The target is a NIPSNAP family protein from Acidobacteriota.

Target sequence: MSRTVTRMSVGAALLLTGYFIGQASTREVVMAQQQTGTRVFELRTYTVPDATQLDMLNARFRDHTRRIFDRHGMTSIGYWTPIDTPNTLIYILAHPSQEEAKKHWAEFNADPEWQKVRTETREKGLTGVKTESRFLQPTDYSAIK

Starting binder sequence: QMSLAEMYREYYAEFQDYLEEEARRGASSATGASLNANGNVVYSEDDVEAAFEEFMRRLRQQQ

Structure prediction before any mutation:
């Protein structure tokens, strides 16, 4: 991404008709954009028995789960419900690698806030969540990688 | 004596492998894990804690 440079405004921006400030490069940002290596992605499909549990599942993600994922380095890419299939939530996480994903899932499941939320939602009737997961490697033409 | 959190940190990845292996074997519902029509492992969130406890019990017996 070579983005447009930022305006310089250190002191007065001086435009000499005939001279210039030789450093207003944006720097270095430069720095080498430490390029993230290619991440792996995890496609997750949750199904529930009915619309009431789907509402509860969505609320749990909205109010709790996404924040807990973020705290453990599990990056939300997006969350969707299929247009033609009921009672289903599909989402994608990004992880630095499959090995890191295993560590992050272990930390997520050990998280006391997650344990509390899972228990509380189960007690309220969110009892039929089934989970499927598969890992994906991005292609070189993906907009997200 | 390890807490549940310490056990998850130490063993959860191996437990996930165990769930997948049990599902692929067609093994019982002790774990709740099965294969769907596409061959992907499916498991129930409600079964995870009990399945993990059973996994840990078996692991300890193998020393």
């Amino acid at each position: 991404m070579s983005r447009t440079v930022t305006r310089m405004s250190v002191g007065a921006a001086l435009l000499l008709t005939g001279y210039f400030i030789g450093q207003a490069s944006t720097r270095e940002v430069v720095m080498a954009q430490q390029q993230t290596g290619t991440r792996v992605f995890e496609l997750r499909t949750y199904t529930v028995p009915d619309a009431t549990q789907l509402d509860m599942l969505n609320a749990r993600f909205r109010d709790h789960t996404r924040r807990i994922f973020d705290r453990h380095g599990m990056t939300s890419i997006g969350y969707w419900t299929p247009i033609d299939t009921p009672n289903t939530l599909i989402y994608i996480l990004a992880h630095p690698s499959q090995e890191e994903a295993k560590k992050h899932w272990a930390e997520f499941n050990a998280d006391p806030e997650w344990q509390k939320v899972r228990t509380e939602t189960r007690e309220k009737g969110l009892t039929g969540v089934k989970t499927e997961s598969r890992f994906l490697q991005p292609t070189d033409y993906s907009a997200i990688k | 004596q390890m807490s549940l959190a310490e056990m998850y940190r130490e063993y959860y990845a191996e437990f996930q492998d165990y769930l997948e292996e049990e599902a692929r074997r067609g093994a019982s519902s002790a774990t709740g894990a099965s294969l769907n029509a596409n061959g992907n492992v499916v498991y129930s969130e409600d079964d995870v804690e009990a399945a993990f406890e059973e996994f840990m019990r078996r692991l300890r017996q193998q020393q």

All the structures and binding effects described here come from prediction rather than measurement.

## Design 1

Mutating the binder's aspartate 17 to tyrosine, serine 44 to threonine, glutamate 45 to aspartate and aspartate 46 to threonine gives a far poorer predicted binder, with no reliable pose. In the starting design, Glu45 forms a salt bridge with target Arg60, packs against Arg118 and Val129, and makes a backbone hydrogen bond with Val129. A shorter aspartate may not reach Arg60, though the loss of binder Asp46, which rests on target Arg122 and Thr127, could also matter.

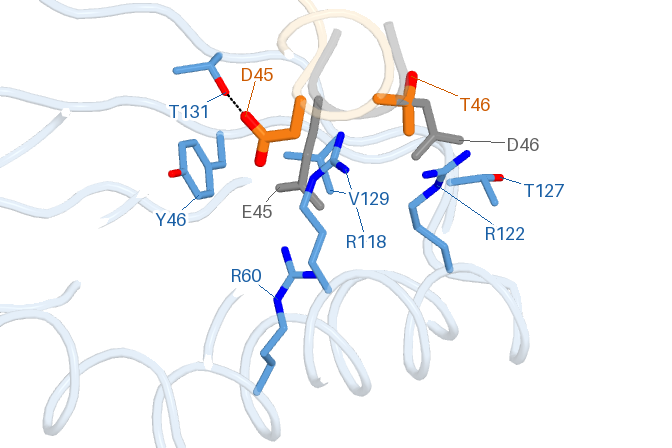
Glutamate 45 to aspartate and aspartate 46 to threonine near target Arg60, Arg118 and Arg122, with old side chains gray, new ones orange and target residues blue. These views use one predicted model apiece and draw its polar contacts as dashes; the text counts only contacts that most of the models share.

## Design 2

Alanine 5 to glycine with tyrosine 8 to aspartate is strongly disfavored by the calculation, and no dependable complex emerges. Both original residues, on the binder's first helix, lie against target Ala110, and Tyr8 also covers Asn109. The mutations probably strip away that nonpolar surface, and glycine may loosen the helix.

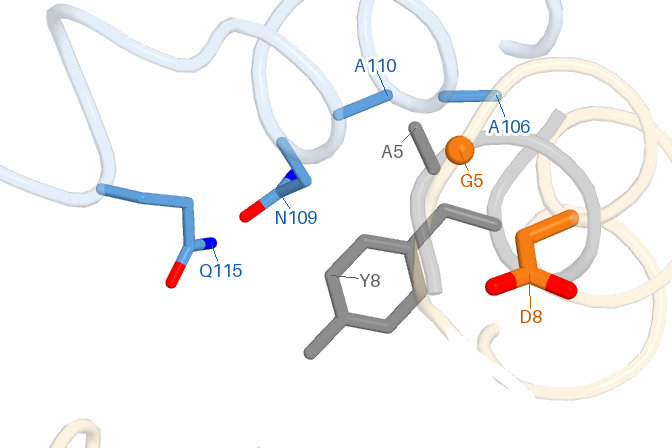
Alanine 5 to glycine and tyrosine 8 to aspartate, overlaid on the earlier pose by target Asn109 and Ala110.

## Design 3

With valine 42 to alanine and serine 44 to glycine, the predicted effect is strongly negative and the placement uncertain. On the binder's second strand, Val42 packs against target Lys130, while Ser44 only grazes it and Val129. Alanine and glycine suit strands poorly, so backbone shape may suffer along with packing.

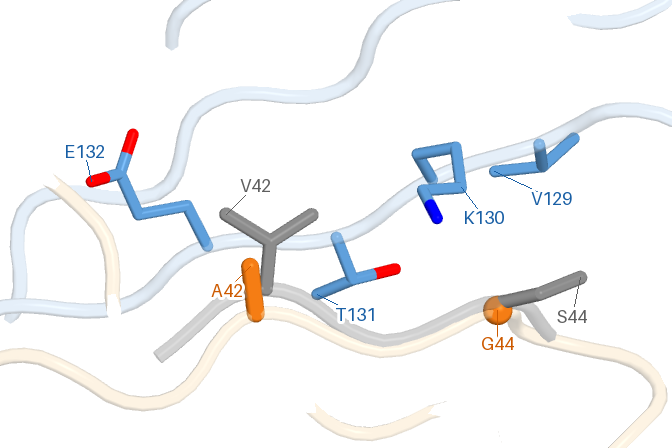
Valine 42 to alanine and serine 44 to glycine beside target Val129 and Lys130.

## Design 4

Tyrosine 43 to alanine with aspartate 46 to histidine is predicted to be roughly neutral, and the starting design remains the running best. Ala43 loses the ring's packing on target Thr131 but keeps the backbone hydrogen bond, suggesting the ring is dispensable. His46 retains target Arg122 and lets go of Thr127. Elsewhere, binder Arg9 and Tyr12 lose contacts, perhaps offset by Leu4 meeting target Gln115 and Glu49 pairing with target Arg122.

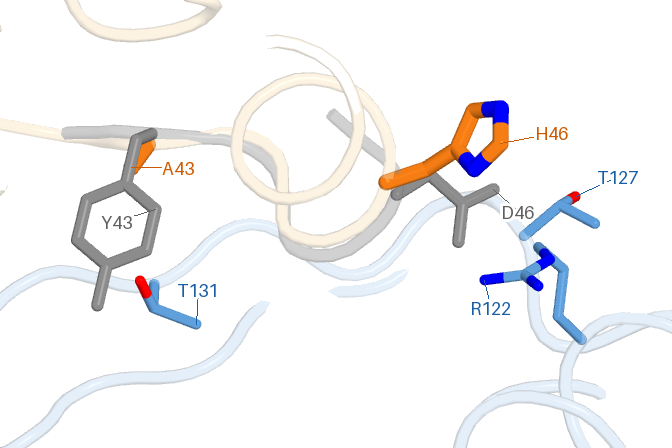
Tyrosine 43 to alanine and aspartate 46 to histidine near target Thr131 and Arg122, with the old binder overlaid on the new pose.

## Design 5

Combining tyrosine 8 to valine, alanine 13 to isoleucine, valine 41 to alanine and aspartate 46 to glutamate comes out far behind in the prediction, without a trustworthy pose. Valine likely covers less of target Asn109 and Ala110 than Tyr8 does, and isoleucine may crowd target Lys102, where Ala13 sits. The individual effects cannot be separated.

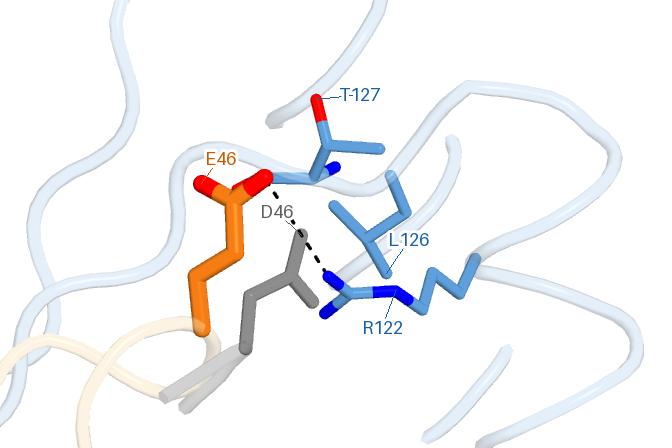
Aspartate 46 to glutamate beside target Arg122 and Thr127.

## Design 6

Tyrosine 12 to glutamine, glutamine 16 to arginine, asparagine 40 to arginine and glutamate 49 to leucine are together predicted to be highly deleterious. The binder cannot be placed with confidence. Its Tyr12 had packed against target Trp105, Ala106 and Asn109 and hydrogen-bonded to Asn109, so losing that broad ring is a plausible cause. Binder Asn40 had hydrogen-bonded to target Glu132, while Gln16 and Glu49 made little or no contact.

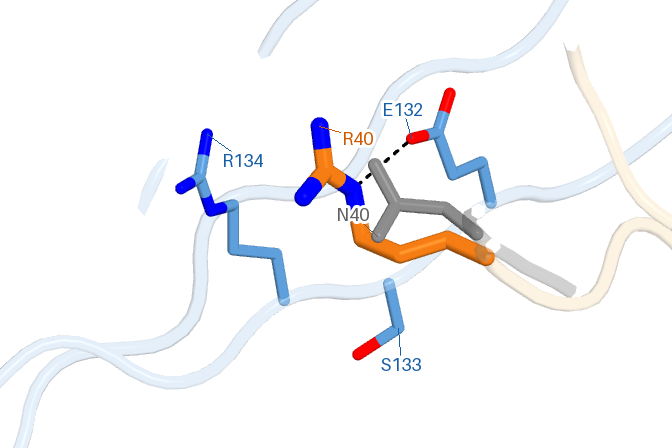
Asparagine 40 to arginine near target Glu132 and Arg134.

## Design 7

Tyrosine 43 to valine with glutamine 61 to alanine makes a better predicted binder, and both are carried forward in the new running best. Val43 keeps the backbone hydrogen bond to target Thr131 without the ring's packing, and binder position 61 has no lasting target contact either way. The contacts don't explain the gain, though valine's preference for strands and alanine's for helices may help the fold.

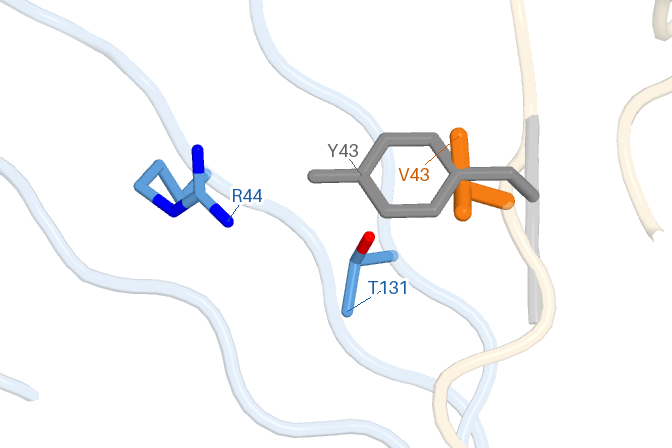
Tyrosine 43 to valine beside target Arg44 and Thr131.

## Design 8

The calculation strongly disfavors valine 41 to isoleucine, valine 43 to isoleucine, serine 44 to histidine and glutamate 49 to lysine. In the running best, Glu49 forms a salt bridge with target Arg118; lysine loses it and may be repelled. The pose shifts, with His44 settling on target Gly128 and Lys130 and binder Asp46 leaving Thr127 and pairing with Arg118. Ile43 still bonds to target Thr131, but binder Arg9 and Tyr12 lose packing on target Ala110 and Asn109, respectively.

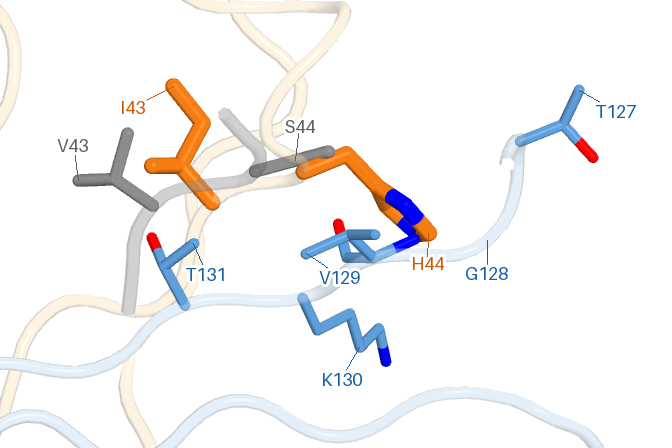
Valine 43 to isoleucine and serine 44 to histidine along target Gly128 to Thr131, with the old binder overlaid on the new pose.

## Design 9

Serine 44 to glycine plus glutamate 45 to aspartate yields a much poorer predicted binder with no settled pose. Both mutations have appeared before in other combinations, with similar results. Glycine may slacken the end of the binder's strand just where aspartate shortens the reach toward target Arg60.

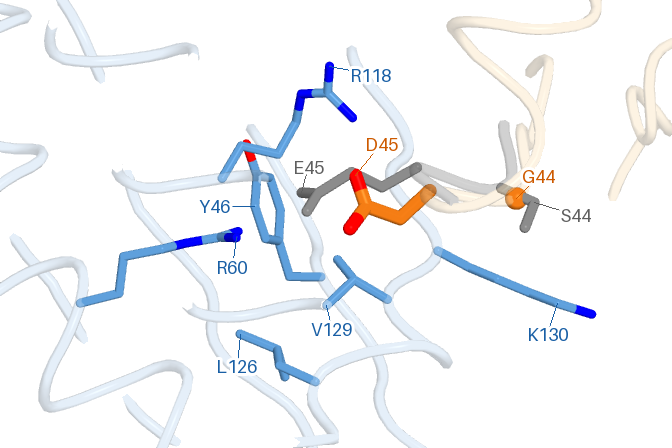
Serine 44 to glycine and glutamate 45 to aspartate, overlaid on the earlier pose near target Arg60 and Lys130.

## Design 10

For alanine 13 to glutamine with valine 41 to threonine, the predicted effect is large and negative. Gln13 still packs on target Lys102, Thr41 skims the target strand much as valine did, and binder Val43 even adds a hydrogen bond to target Thr131. The contacts offer no explanation for the drop.

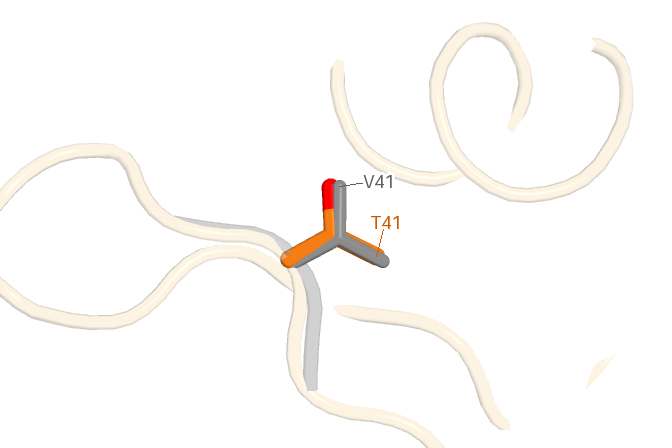
Valine 41 to threonine, with no target residue near enough to draw.

## Design 11

Glutamine 16 to methionine and asparagine 36 to aspartate, with the reversions valine 43 to tyrosine and alanine 61 to glutamine, come out behind in the prediction. Asn36, on the binder's first strand, had hydrogen-bonded to target Glu132; aspartate loses the contact, plausibly through repulsion. The pose shifts, and Tyr43 packs on target Thr131 again. Binder Asp17 and Glu45 gain salt bridges to target Lys102 and Arg118, but Tyr12 loses its bond to Asn109 and Asp46 its packing on Arg122. Undoing design 7 may account for some of the decline.

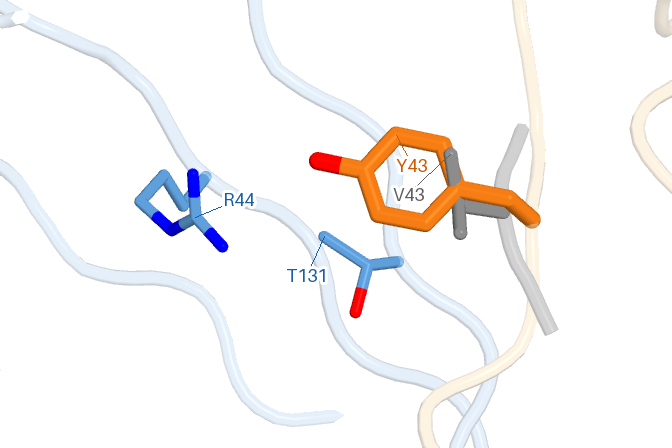
Valine 43 to tyrosine by target Arg44 and Thr131, with the old binder overlaid on the new pose.

## Design 12

Tyrosine 8 to isoleucine, serine 44 to aspartate, glutamate 45 to arginine and aspartate 46 to glutamate are predicted to be severely deleterious as a set, leaving the pose unresolved. Charge reversal is the obvious suspect, since Arg45 would face target Arg60 and Arg118. Replacing Tyr8 also removes the ring that lay on target Asn109 and Ala110.

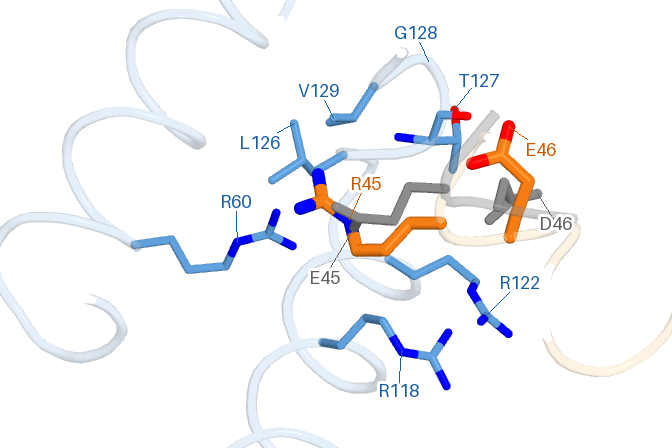
Glutamate 45 to arginine and aspartate 46 to glutamate, overlaid on the earlier pose near target Arg60, Arg118 and Arg122.

## Design 13

The calculation favors threonine 31 to serine, asparagine 40 to arginine, glutamate 49 to aspartate and phenylalanine 52 to methionine, and all four enter the running best. Arg40 turns a hydrogen bond with target Glu132 into a salt bridge, bonds to the backbone of Ser133 and packs on Arg134, despite their like charges. It is the likeliest contributor, which suggests design 6 suffered from its other mutations. Asp49 keeps the salt bridge to target Arg118, and binder positions 31 and 52 make no steady contact. The gain comes even though binder Tyr12 loses its hydrogen bond to target Asn109.

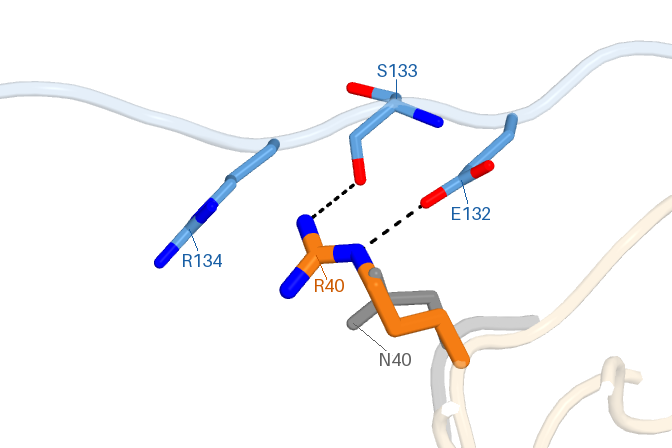
Asparagine 40 to arginine alongside target Glu132, Ser133 and Arg134.

## Design 14

Alanine 5 to arginine, tyrosine 12 to phenylalanine, arginine 40 to lysine and glutamate 45 to alanine produce a far poorer predicted binder, with no convincing pose. Alanine cannot pair with target Arg60, lysine may not reproduce Arg40's bonds to target Glu132 and Ser133, and Arg5 may crowd target Ala110. Phe12 keeps the ring, but its effect is hidden among the others.

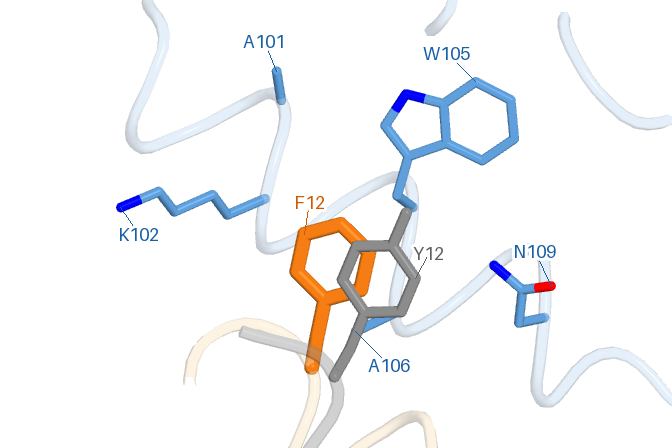
Tyrosine 12 to phenylalanine, overlaid on the earlier pose by target Trp105, Ala106 and Asn109.

## Design 15

The predicted effect of tyrosine 8 to alanine, tyrosine 12 to phenylalanine, glutamate 45 to glutamine and valine 48 to methionine is strongly negative, and the pose is unreliable. Glutamine has glutamate's length but lacks the charge for a salt bridge with target Arg60. Ala8 also gives up most of the side chain that covered target Asn109 and Ala110, so either loss could be responsible.

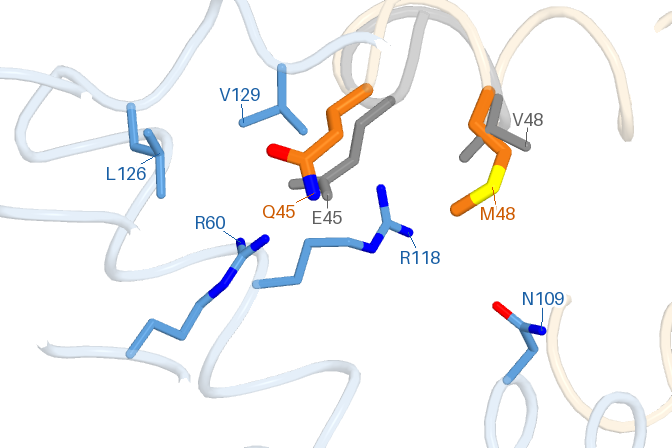
Glutamate 45 to glutamine and valine 48 to methionine, overlaid on the earlier pose near target Arg60 and Arg118.

## Design 16

Serine 29 to glutamate, serine 44 to aspartate, aspartate 47 to alanine and valine 48 to tyrosine come out ahead in the prediction and are all kept in the running best. Asp44 forms a salt bridge with target Lys130, which serine only brushed. Tyr48 lightly touches target Asn109 and Arg118, while Glu29 and Ala47 have no stable target contact. On the first helix, Arg9 gains a salt bridge to target Glu107 and Tyr12 now packs on target Lys102. The added charge pairs may explain the gain, though no mutation is isolated.

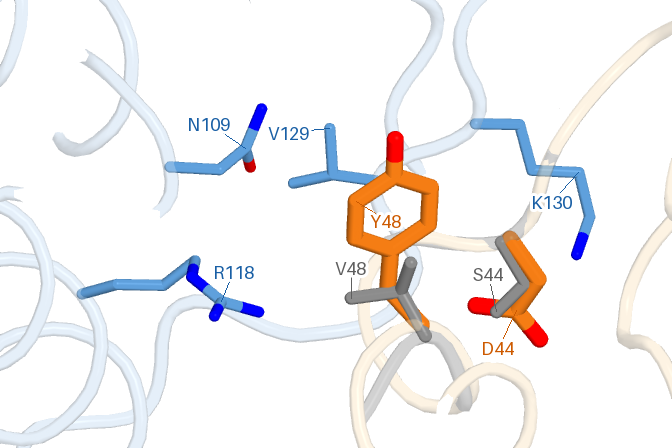
Serine 44 to aspartate and valine 48 to tyrosine near target Lys130, Asn109 and Arg118.

## Design 17

Valine 43 to phenylalanine with glutamate 45 to phenylalanine is heavily disfavored by the calculation. Phe43 preserves the backbone bond to target Thr131. Phe45 finds target Trp114 but loses the Arg60 salt bridge, the packing on Arg118 and Val129, and the backbone bond to Val129. Aromatic packing seems a poor exchange for those interactions.

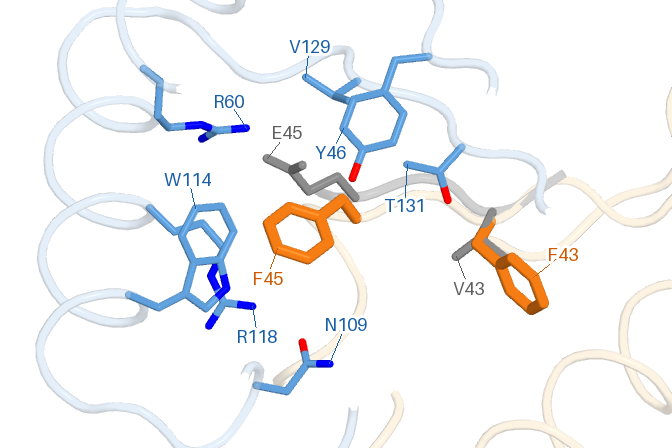
Valine 43 and glutamate 45 each to phenylalanine, near target Thr131, Arg60 and Trp114.

## Design 18

Arginine 9 to tyrosine, arginine 40 to isoleucine, glutamate 45 to threonine and aspartate 46 to threonine fall far behind in the prediction. Each removes a salt bridge, to target Glu107, Glu132, Arg60 and Arg122 respectively. Tyr9 and Ile40 keep their packing, Thr45 still bonds to the backbone of target Val129, and Thr46 retains only target Thr127. What remains apparently cannot make up for the lost charges.

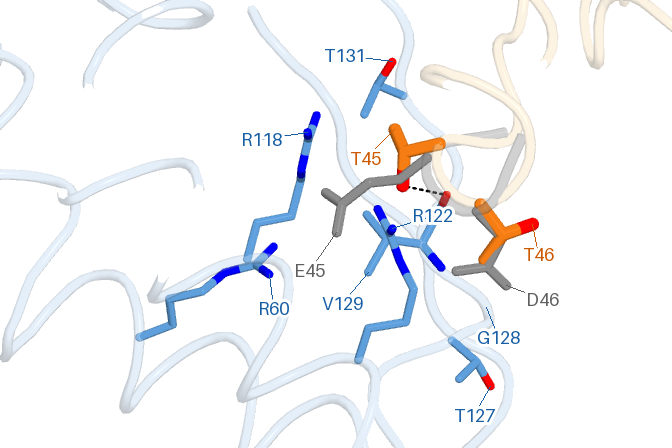
Glutamate 45 and aspartate 46 each to threonine, near target Arg60, Arg122 and Val129.

## Design 19

Tyrosine 12 to proline with asparagine 36 to serine is predicted to be very deleterious. Pro12 keeps target Ala106 but loses Lys102 and Trp105, and probably distorts the binder's helix. Ser36 only grazes target Glu132, losing the hydrogen bond. Binder Arg40 also gives up its bond to target Ser133, and Asp46 its packing on target Arg122.

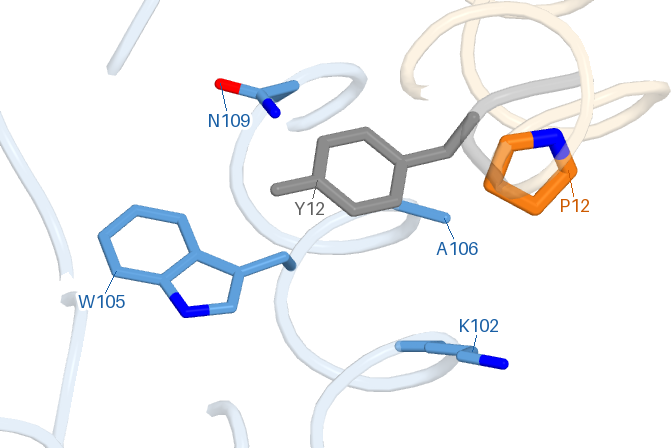
Tyrosine 12 to proline facing target Lys102, Trp105 and Ala106.

## What the predictions favor

The best overall is design 16, which also carries the mutations of designs 7 and 13. It is a far better predicted binder than the start, and its interface is modelled with confidence.

Final sequence: QMSLAEMYREYYAEFQDYLEEEARRGASEASGASLNANGRVVVDEDAYDAAMEEFMRRLRAQQ

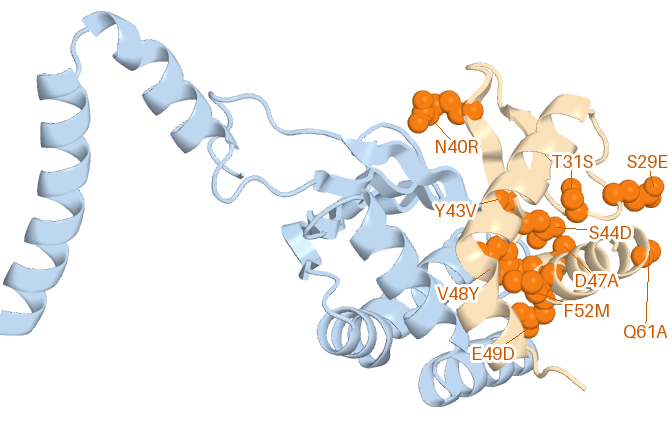
The final complex, with the target pale blue, the binder pale orange and side chains that differ from the start as orange spheres.

Because mutations always came in groups, preferences at single positions are inferences. The predictions favor a binder strand paired with the target's, through backbone bonds from binder position 43 to Thr131 and from 45 to Val129. Valine suffices at 43, with no need for a ring, and Val42 packs on target Lys130.

Around that strand they favor complementary charge. Binder Glu45 meets target Arg60, and every design that replaces it falls far behind. Aspartates at binder positions 44, 46 and 49 meet target Lys130, Arg122 and Arg118, although histidine at 46 is tolerated in one combination. Target Glu132 is best served by hydrogen-bond donors, here Asn36 and Arg40.

On the binder's first helix, the predictions favor a small Ala5 against target Ala110, Tyr8 over Asn109 and Ala110, Arg9 opposite Glu107, and Tyr12 across Lys102, Trp105 and Ala106. They argue against shrinking those tyrosines, putting glycine or proline into the contacting helix or glycine into the strand, trading salt bridges for packing, and placing positive charge at binder positions 45 or 49.